# A helical minibinder against a Myxococcota RNase III domain-containing protein

The starting design is a 63-residue minibinder that sits mainly along a helix near the C-terminus of its target, an RNase III domain-containing protein from Myxococcota. All structures and binding outcomes here are computed, with no experimental measurements behind them.

Target sequence, possibly one domain of the protein: MPPEMPPDEQPTAPVPAATPTLATTLATTSVSTAVREPALATRSVRTQSWIGDAVFELQVRVRVARRGDFPVDRLDAIKAEIVRAERQAELLDAITPELDEAEAALVRRARNTTPPSSARGRRSMQCYRAASALEALIACWWLAPEGLARFEALLGPHLDAAIERAALLRAHKLRRG

Starting binder: MLSDEEMYRLYERYFGPGAAAFYKALMRIYDEAEDDEDELERRIDELMKRYPRSFVRAWLALQ

Co-folded model of the target and the binder:
Amino acid sequence: MPPEMPPDEQPTAPVPAATPTLATTLATTSVSTAVREPALATRSVRTQSWIGDAVFELQVRVRVARRGDFPVDRLDAIKAEIVRAERQAELLDAITPELDEAEAALVRRARNTTPPSSARGRRSMQCYRAASALEALIACWWLAPEGLARFEALLGPHLDAAIERAALLRAHKLRRG
Amino acid sequence: MLSDEEMYRLYERYFGPGAAAFYKALMRIYDEAEDDEDELERRIDELMKRYPRSFVRAWLALQ
């Protein structure tokens, strides 16, 4: 039998608006997404990683675009450096000490259920498994009411630093060529 | 087109003391590292530790 959903996930009453703008209306919308997708929360870890891949990429794209008004090809180049399995493994390593027990257990499950990709080398396989685990964790956050705040607190600073570094490195290549 | 001195003054005016030194250090790293990606990464990491991250963000916003 699945556990009951906690009652404290219901939205709180919003402050009355006098003359809402579109931005104010969106910000005060009380539609909770916390438990909105119970079926998704029960899907396999591999399905959650598949969802988290898209959520992660969206977060990266927004943060890269925030750094500067770059041409799209530069935006794509910086983004590609961040969404690589090796970078995602580094990001997971950076936040691992901050994970709570449930998050750490999810990460362990996700690493263990990532299938071997044939005769790939041991280091490449470790990065692939770590990247899949980070994506599953991100999907778990995306489905939870406090998940955006959790993402921002744990992963946000490391992600921003990685993006800023990649953007500085990319600027060097553009100066050369 | 801004000269280096005009860029130094702009950076200090809008981003605060030390911004010109950051800009000079970054340009020197770019000039000296050439094709050595490992050296570039090492020196960029060192630069990012030495200066406020706001200088990095400001420089990127002007690119």
């Amino acid at each position: 039998m699945p556990p009951e959903m906690p009652p404290d996930e219901q939205p709180t009453a919003p402050v009355p608006a006098a003359t809402p703008t579109l931005a104010t209306t969106l910000a005060t919308t009380s539609v909770s997404t916390a438990v909105r997708e119970p079926a998704l929360a029960t899907r396999s870890v591999r399905t959650q990683s598949w969802i988290g891949d898209a959520v992660f990429e969206l977060q990266v794209r927004v943060r890269v675009a925030r750094r500067g008004d770059f041409p799209v090809d530069r935006l794509d180049a910086i983004k590609a450096e961040i969404v690589r399995a090796e970078r995602q493994a580094e990001l997971l390593d950076a936040i691992t000490p901050e994970l709570d027990e449930a998050e750490a257990a999810l990460v362990r499950r996700a690493r263990n259920t990532t299938p071997p990709s044939s005769a790939r080398g041991r280091r490449s396989m470790q990065c692939y498994r770590a990247a899949s685990a980070l994506e599953a964790l991100i999907a778990c956050w995306w489905l939870a009411p406090e998940g955006l705040a959790r993402f921002e607190a744990l992963l946000g600073p490391h992600l921003d630093a990685a993006i800023e570094r990649a953007a500085l490195l990319r600027a060097h290549k553009l100066r050369r060529g | 087109m801004l000269s280096d001195e005009e860029m130094y003054r702009l950076y200090e005016r809008y981003f605060g003391p030390g911004a010109a030194a950051f800009y000079k250090a970054l340009m020197r790293i770019y000039d000296e590292a050439e094709d050595d990606e490992d050296e570039l990464e090492r020196r960029i990491d060192e630069l990012m530790k030495r200066y406020p991250r706001s200088f990095v963000r400001a420089w990127l916003a002007l690119q």

Binder residues L26, I44, M48, V56, W59 and L60 gather around target L168, while binder Y30 hydrogen-bonds to its backbone. Salt bridges flank this nonpolar center: binder R53 and R57 pair with target E164, and binder D45, D31 and D35 with target R165, R175 and R176, respectively.

Each candidate is compared with the parent sequence, the best design so far. Edits are always in the binder, and every residue numbered above 63 belongs to the target.

## Helices 3 and 4 along the target helix

The first candidate is E37P+V56A. In helix 3, E37 has no steady target contact; in helix 4, V56 rests against target E164 and L168. Predicted affinity decreases sharply. A56 reaches only L168, and binder D35 loses its salt bridge to target R176. Alanine may leave a gap and proline may disturb the helix, but their effects cannot be separated.

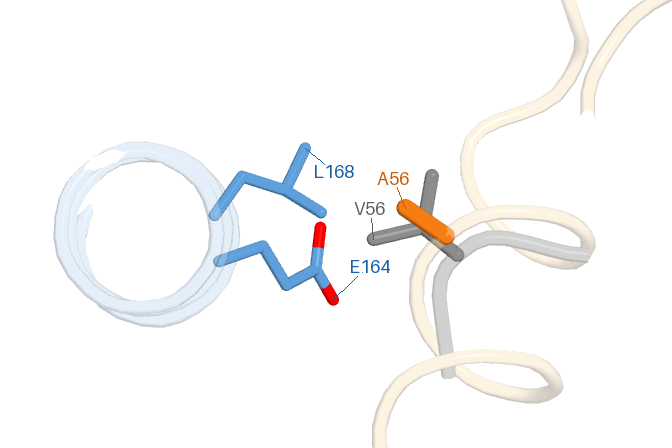
V56A beside target E164 and L168, with the old side chain gray, the new one orange and target residues blue. Here and below, any dashes link polar atoms that lie close in one sampled model; only those that persist from model to model count as bonds in the text.

V56R puts a long, charged side chain in place of that same valine. The candidate is predicted to bind worse. R56 forms a salt bridge with target E164 and still touches L168, but binder M48, R53 and R57 each lose a packing contact. The new charge pair apparently does not repay the disturbance around it.

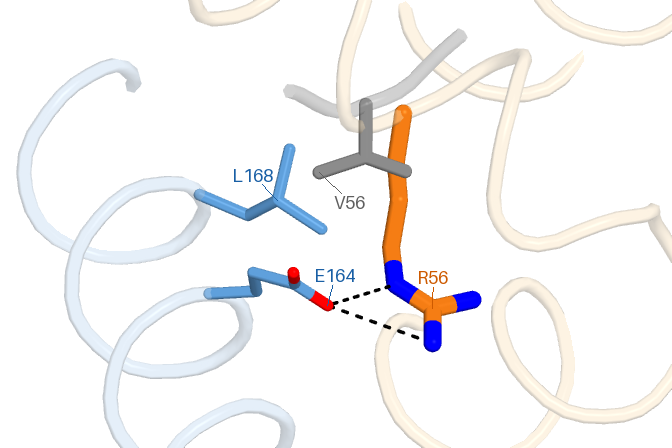
V56R with target E164 and L168.

I44R+D45E changes neighbors in helix 3: I44 lies against target L168 and L169, and D45 pairs with target R165. The combination is computed to be highly unfavorable. No reliable pose emerges, so new contacts are unknown, though forcing a charge against two leucines is a plausible cost.

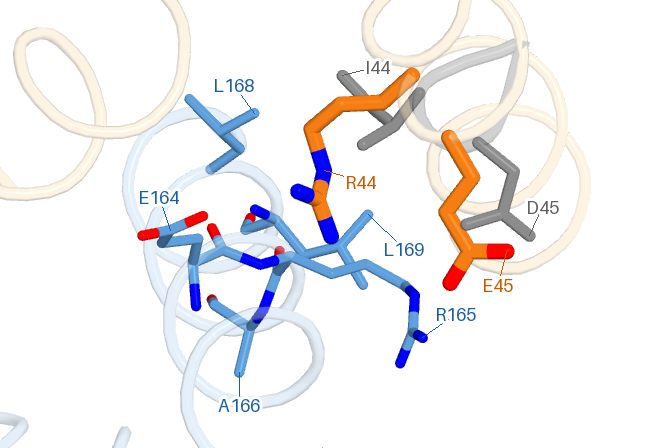
I44R+D45E laid onto the parent's pose, with target E164, R165, L168 and L169.

E41K reverses the charge of a helix 3 residue that touches target L169. The edit is predicted to be neutral and is not kept. K41 retains that contact, although it sits near the like charge of target R87. The carbon stem of either side chain may be enough for the leucine.

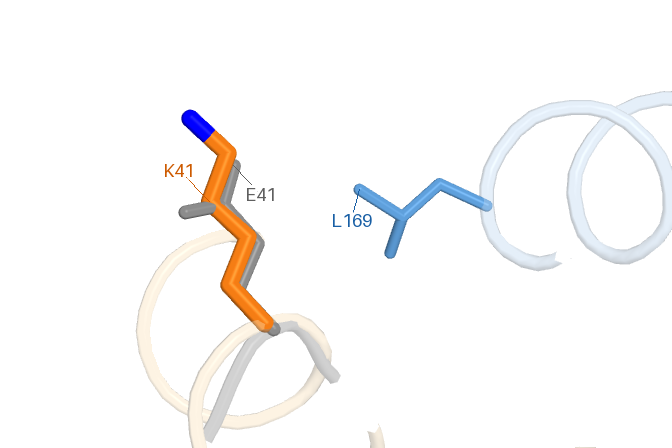
E41K with target L169.

L40Y+L60Y enlarges two leucines: L40 contacts target L169 and H172, and L60 sits among target F70, E164, A167 and L168. This candidate is predicted to bind far worse. It cannot be placed on the target with confidence; one or both sites may be too tight for tyrosine.

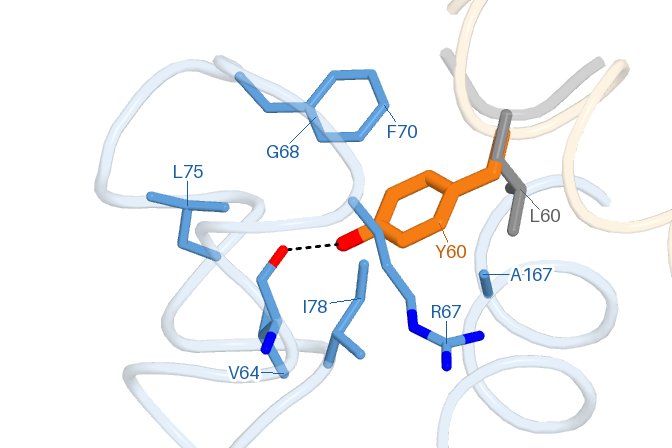
L60Y amid target residues including R67, F70 and A167.

I44V+W59F trims two nonpolar residues, I44 against target L168 and L169, and W59 against target L168 and A171. Predicted affinity increases, and both edits enter the parent sequence. V44 keeps both leucine contacts, while F59 keeps L168. Elsewhere, binder D4 gains a salt bridge to target R175, and binder E34 a backbone hydrogen bond to target R176. Smaller side chains may let the binder settle better, though neither edit can be credited alone.

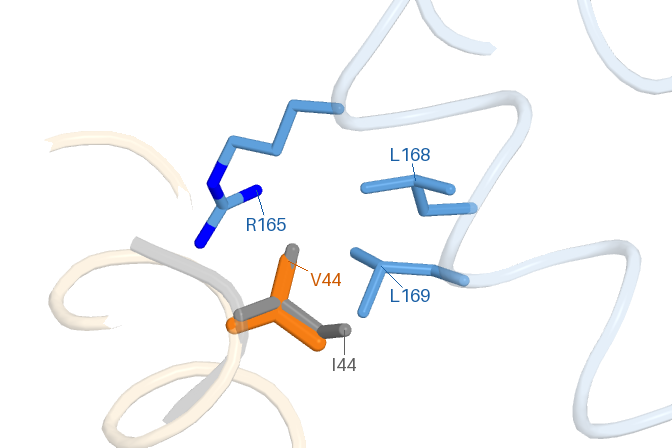
I44V with target R165, L168 and L169.

## Around target E164 and L168

R9E+V56R combines a charge reversal in helix 1, where R9 has no lasting target contact, with replacement of the valine facing target E164 and L168. The pair is predicted to be deleterious. E9 stays unengaged and R56 pairs with E164, but the recent gains at binder D4 and E34 vanish, as does a salt bridge that binder E41 makes to target R165 in the parent sequence. Arginine again seems to unsettle other contacts.

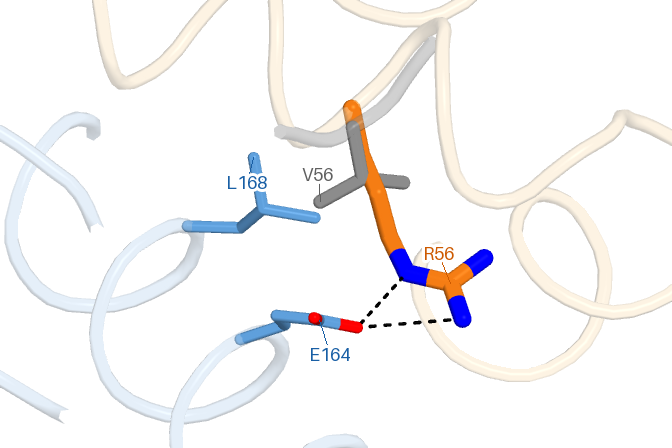
V56R, from R9E+V56R, with target E164 and L168.

K49A+V56R joins the same valine replacement to removal of a helix 3 lysine with no steady target partner. Predicted affinity drops steeply. The binder adopts a different pose in which neither new residue holds a target contact, so the salt bridge from R56 is evidently not dependable.

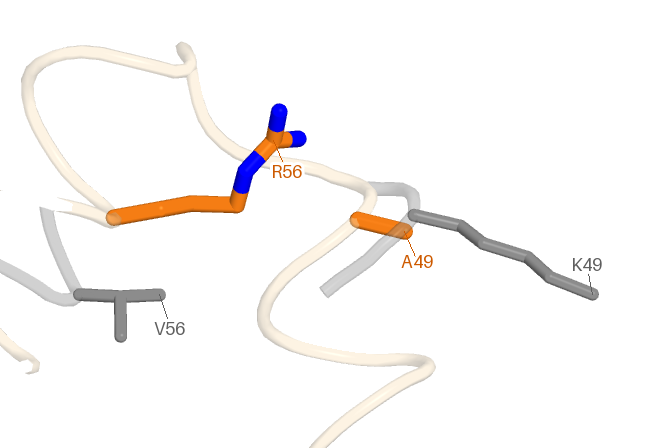
K49A+V56R with the old binder laid onto the new pose and no target residue close enough to draw.

L26I+V44L reshapes the nonpolar center, where L26 of helix 2 now only grazes target L168, and V44 contacts both target L168 and L169. The result is computed to be strongly unfavorable. I26 now packs against L168 and L44 keeps both leucines, yet binder D4, Y30 and E34 lose polar links to target R175, H172 and R176, respectively. Altered shape at the center may misalign the edge.

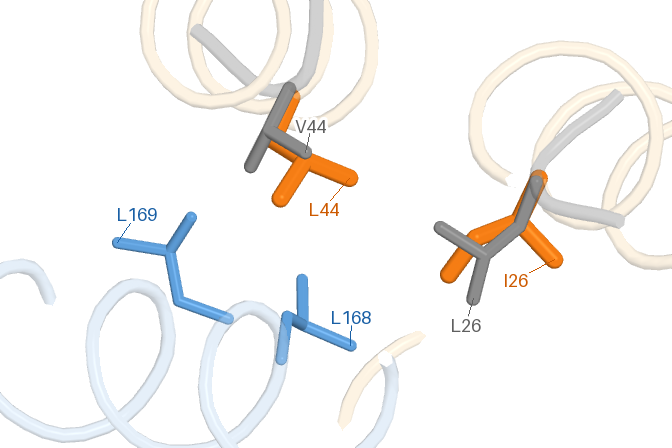
L26I+V44L with target L168 and L169.

F59L+L60Y alters helix 4, where F59 touches target L168 and L60 currently meets target R67, F70, E164 and A167. Predicted binding is much worse. L59 scarcely reaches L168, and Y60 loses E164 while keeping the other contacts. Both candidates containing L60Y fare badly, which suggests a preference for leucine, although neither isolates it.

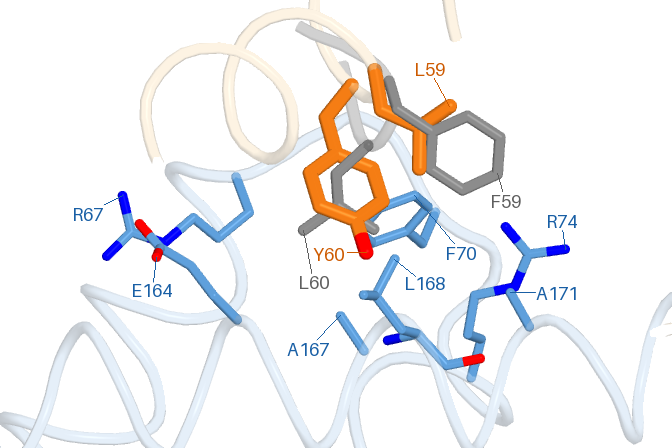
F59L+L60Y with target residues including R67, F70, E164, A167 and L168.

## The binder's C-terminus and target R175

Q63W replaces the terminal glutamine, which only brushes target F70, R74 and A171. The edit is predicted to be beneficial and joins the parent sequence. W63 lies against target A171 and R175 and makes a backbone hydrogen bond to R74. Binder M27, F59 and L60 also gain packing, though some other contacts lapse. The broad ring probably covers surface that glutamine leaves exposed.

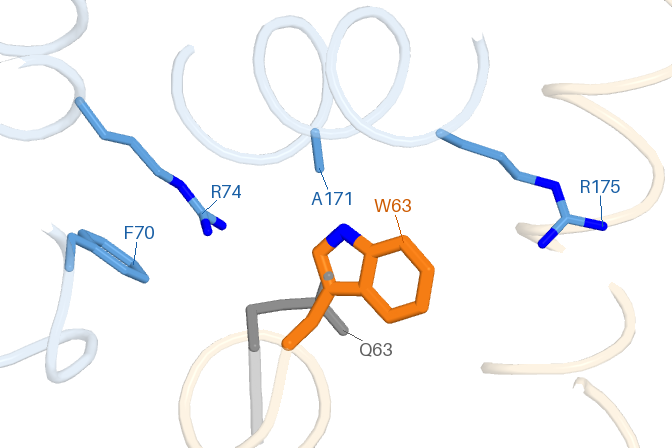
Q63W with target F70, R74, A171 and R175.

D31E+F59W lengthens the helix 2 aspartate paired with target R175 and restores tryptophan where F59 meets target L168 and A171. Predicted affinity decreases greatly. E31 has no steady partner, W59 hardly touches L168, and binder D4 and M27 also let go of R175. Either larger side chain may fit poorly, despite conserving charge or aromatic character.

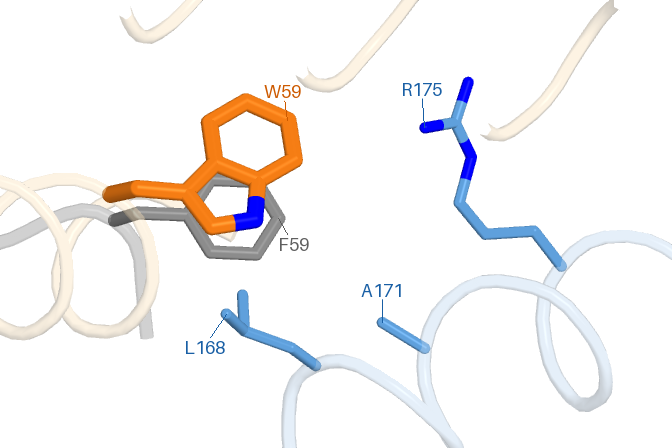
F59W with target L168, A171 and R175.

F55N+W63Q makes a noncontacting helix 4 phenylalanine polar and removes the terminal ring from target A171 and R175. The candidate is predicted to bind much worse. N55 stays off the target, and Q63 returns to glancing contact. Undoing Q63W likely explains part of the loss; F55 may also support the binder's own fold.

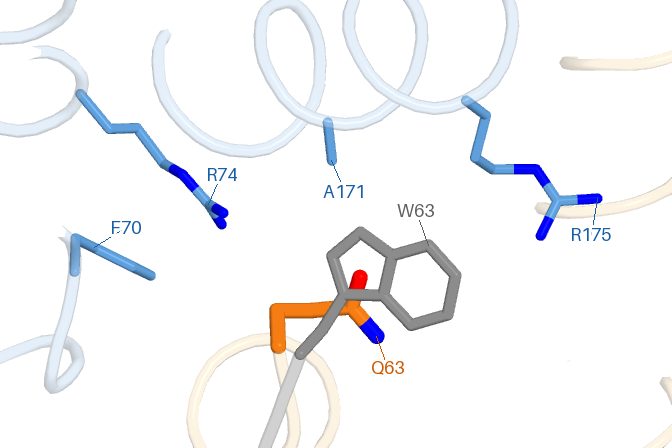
W63Q with target F70, R74, A171 and R175.

## The charged patch at target E164 and R165

V56R now comes alone on the updated parent sequence, where valine still rests on target E164 and L168. It is predicted to be strongly deleterious. R56 pairs with E164 and touches L168, but the pose shifts and binder D4 and E41 lose their salt bridges. Across these backgrounds, compact valine seems to seat the binder better than arginine does.

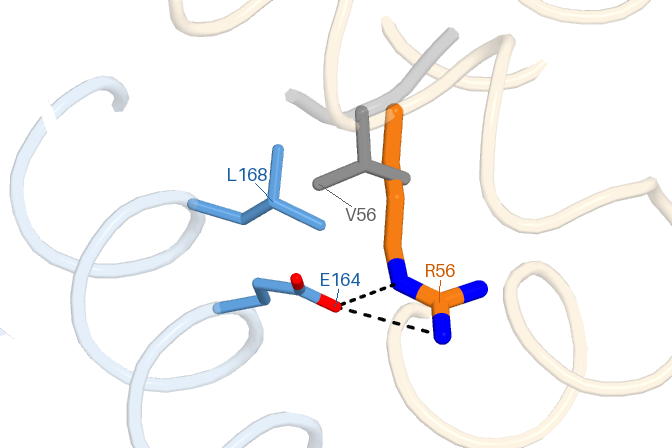
V56R beside target E164 and L168.

E41D shortens the glutamate that pairs with target R165 and touches target L169. Predicted affinity falls sharply. D41 keeps both interactions, so its own contacts do not explain the result. Distant contacts rearrange, including loss of binder L60's packing against target F70. Aspartate's weaker tendency to form helices may matter, which would fit the earlier tolerance of lysine.

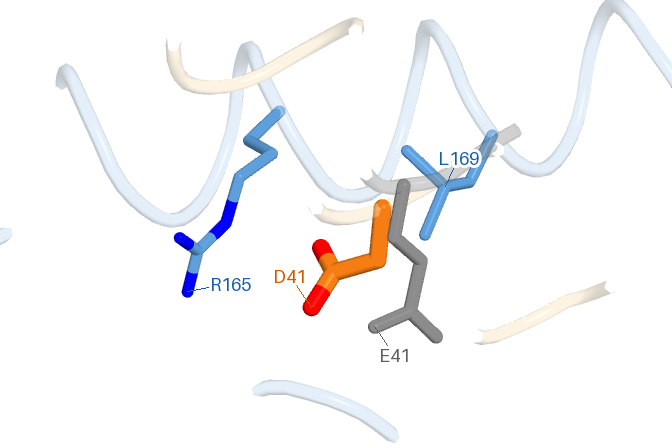
E41D with target R165 and L169.

## Helices 1 and 2 and the end of the target helix

D4L+L26F removes the helix 1 acid paired with target R175 and enlarges the leucine that skims target L168. The pair is computed to be very unfavorable. L4 makes no steady contact. F26 reaches target L168 and H172, but binder Y30 loses its hydrogen bond to the L168 backbone. Both the missing charge and crowding by the ring could contribute.

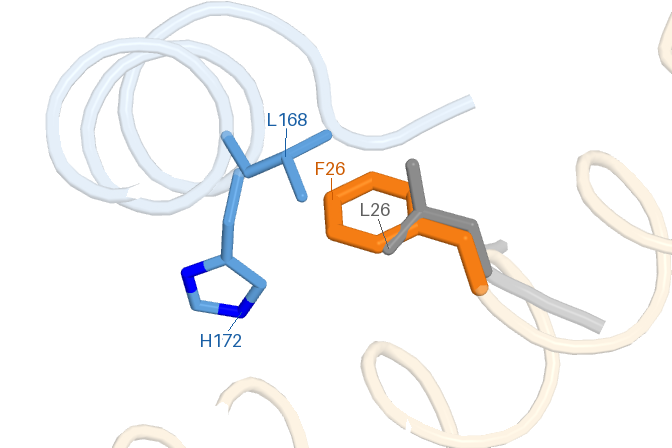
L26F with target L168 and H172.

Y14R+W63Y changes a helix 1 tyrosine with no stable target contact and the tryptophan lying on target A171 and R175. This candidate is predicted to bind better and becomes the parent sequence. Y63 keeps A171 and the backbone hydrogen bond to target R74, and touches target L174 in place of R175. Tyrosine may fit this edge better, but R14, though also without a steady contact, could help indirectly.

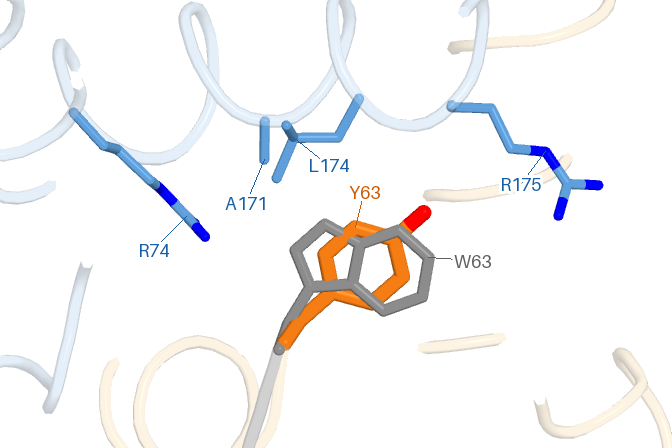
W63Y with target R74, A171, L174 and R175.

Y30E+R57H edits opposite ends of the interface. Y30 hydrogen-bonds to the backbone of target L168 and rests on target A171, H172 and R175, while R57 pairs with target E164. A large decrease in predicted affinity follows, and no trustworthy pose is found. Glutamate presumably cannot replace the ring's packing, and the shorter, mostly uncharged histidine is a poor partner for E164.

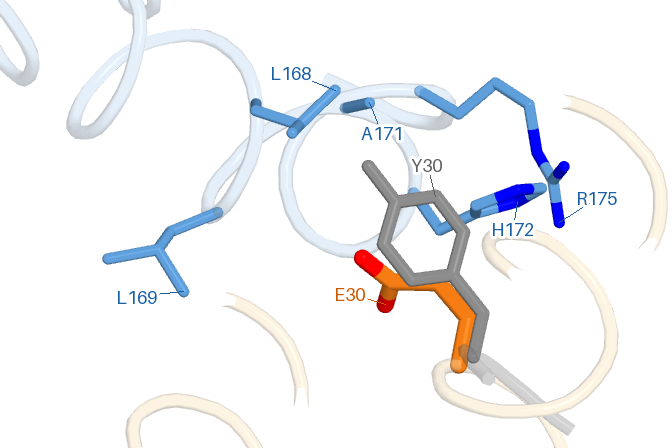
Y30E with target L168, L169, A171, H172 and R175.

Y23D places an acid in helix 2, where tyrosine only lightly touches target R175. The edit is predicted to be highly deleterious. D23 forms no salt bridge, binder D4 and M27 lose R175, and binder Y30 loses target A171. Y23 may hold these neighbors in position despite making little contact itself.

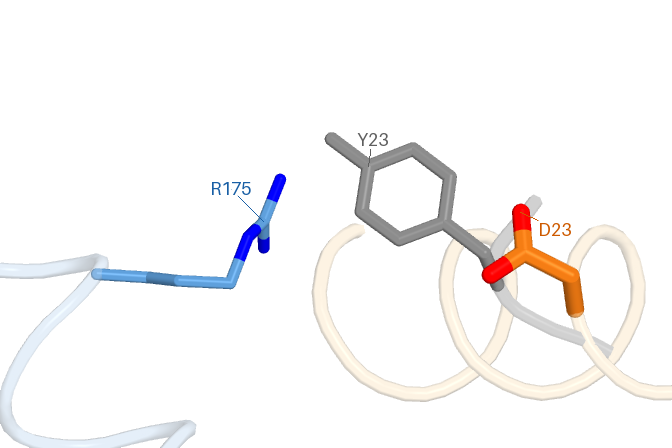
Y23D with target R175.

## The whole interface

The best design is the Y14R+W63Y candidate, which differs from the start by Y14R+I44V+W59F+Q63Y. It is predicted to bind far better than the starting design, with a confidently modelled interface.

Final binder: MLSDEEMYRLYERRFGPGAAAFYKALMRIYDEAEDDEDELERRVDELMKRYPRSFVRAFLALY

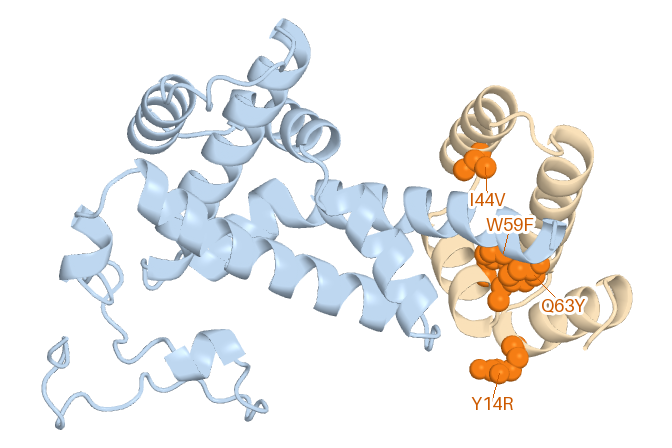
The final complex, with the target pale blue, the binder pale orange and side chains that differ from the start as orange spheres.

The predictions favor a closely fitted nonpolar surface around target L168 and L169, built from binder L40, V44, M48, V56, F59 and L60, with V44 and F59 supported as a pair. Binder Y30 adds ring packing and a hydrogen bond, and position 63 does best with an aromatic side chain against target A171. Around this center, the favored design matches charges: binder D4, D31 and D35 face target R175 and R176, binder E41 and D45 face target R165, and binder R53 and R57 face target E164.

Single edits argue against arginine at 56 and aspartate at 23 or 41. Paired edits suggest, less firmly, avoiding charge at 44, tyrosine at 40 or 60, and loss of the rings at 30 and 55. In these models, a new salt bridge or packing contact is no guarantee of improvement when it disturbs how the rest of the binder sits.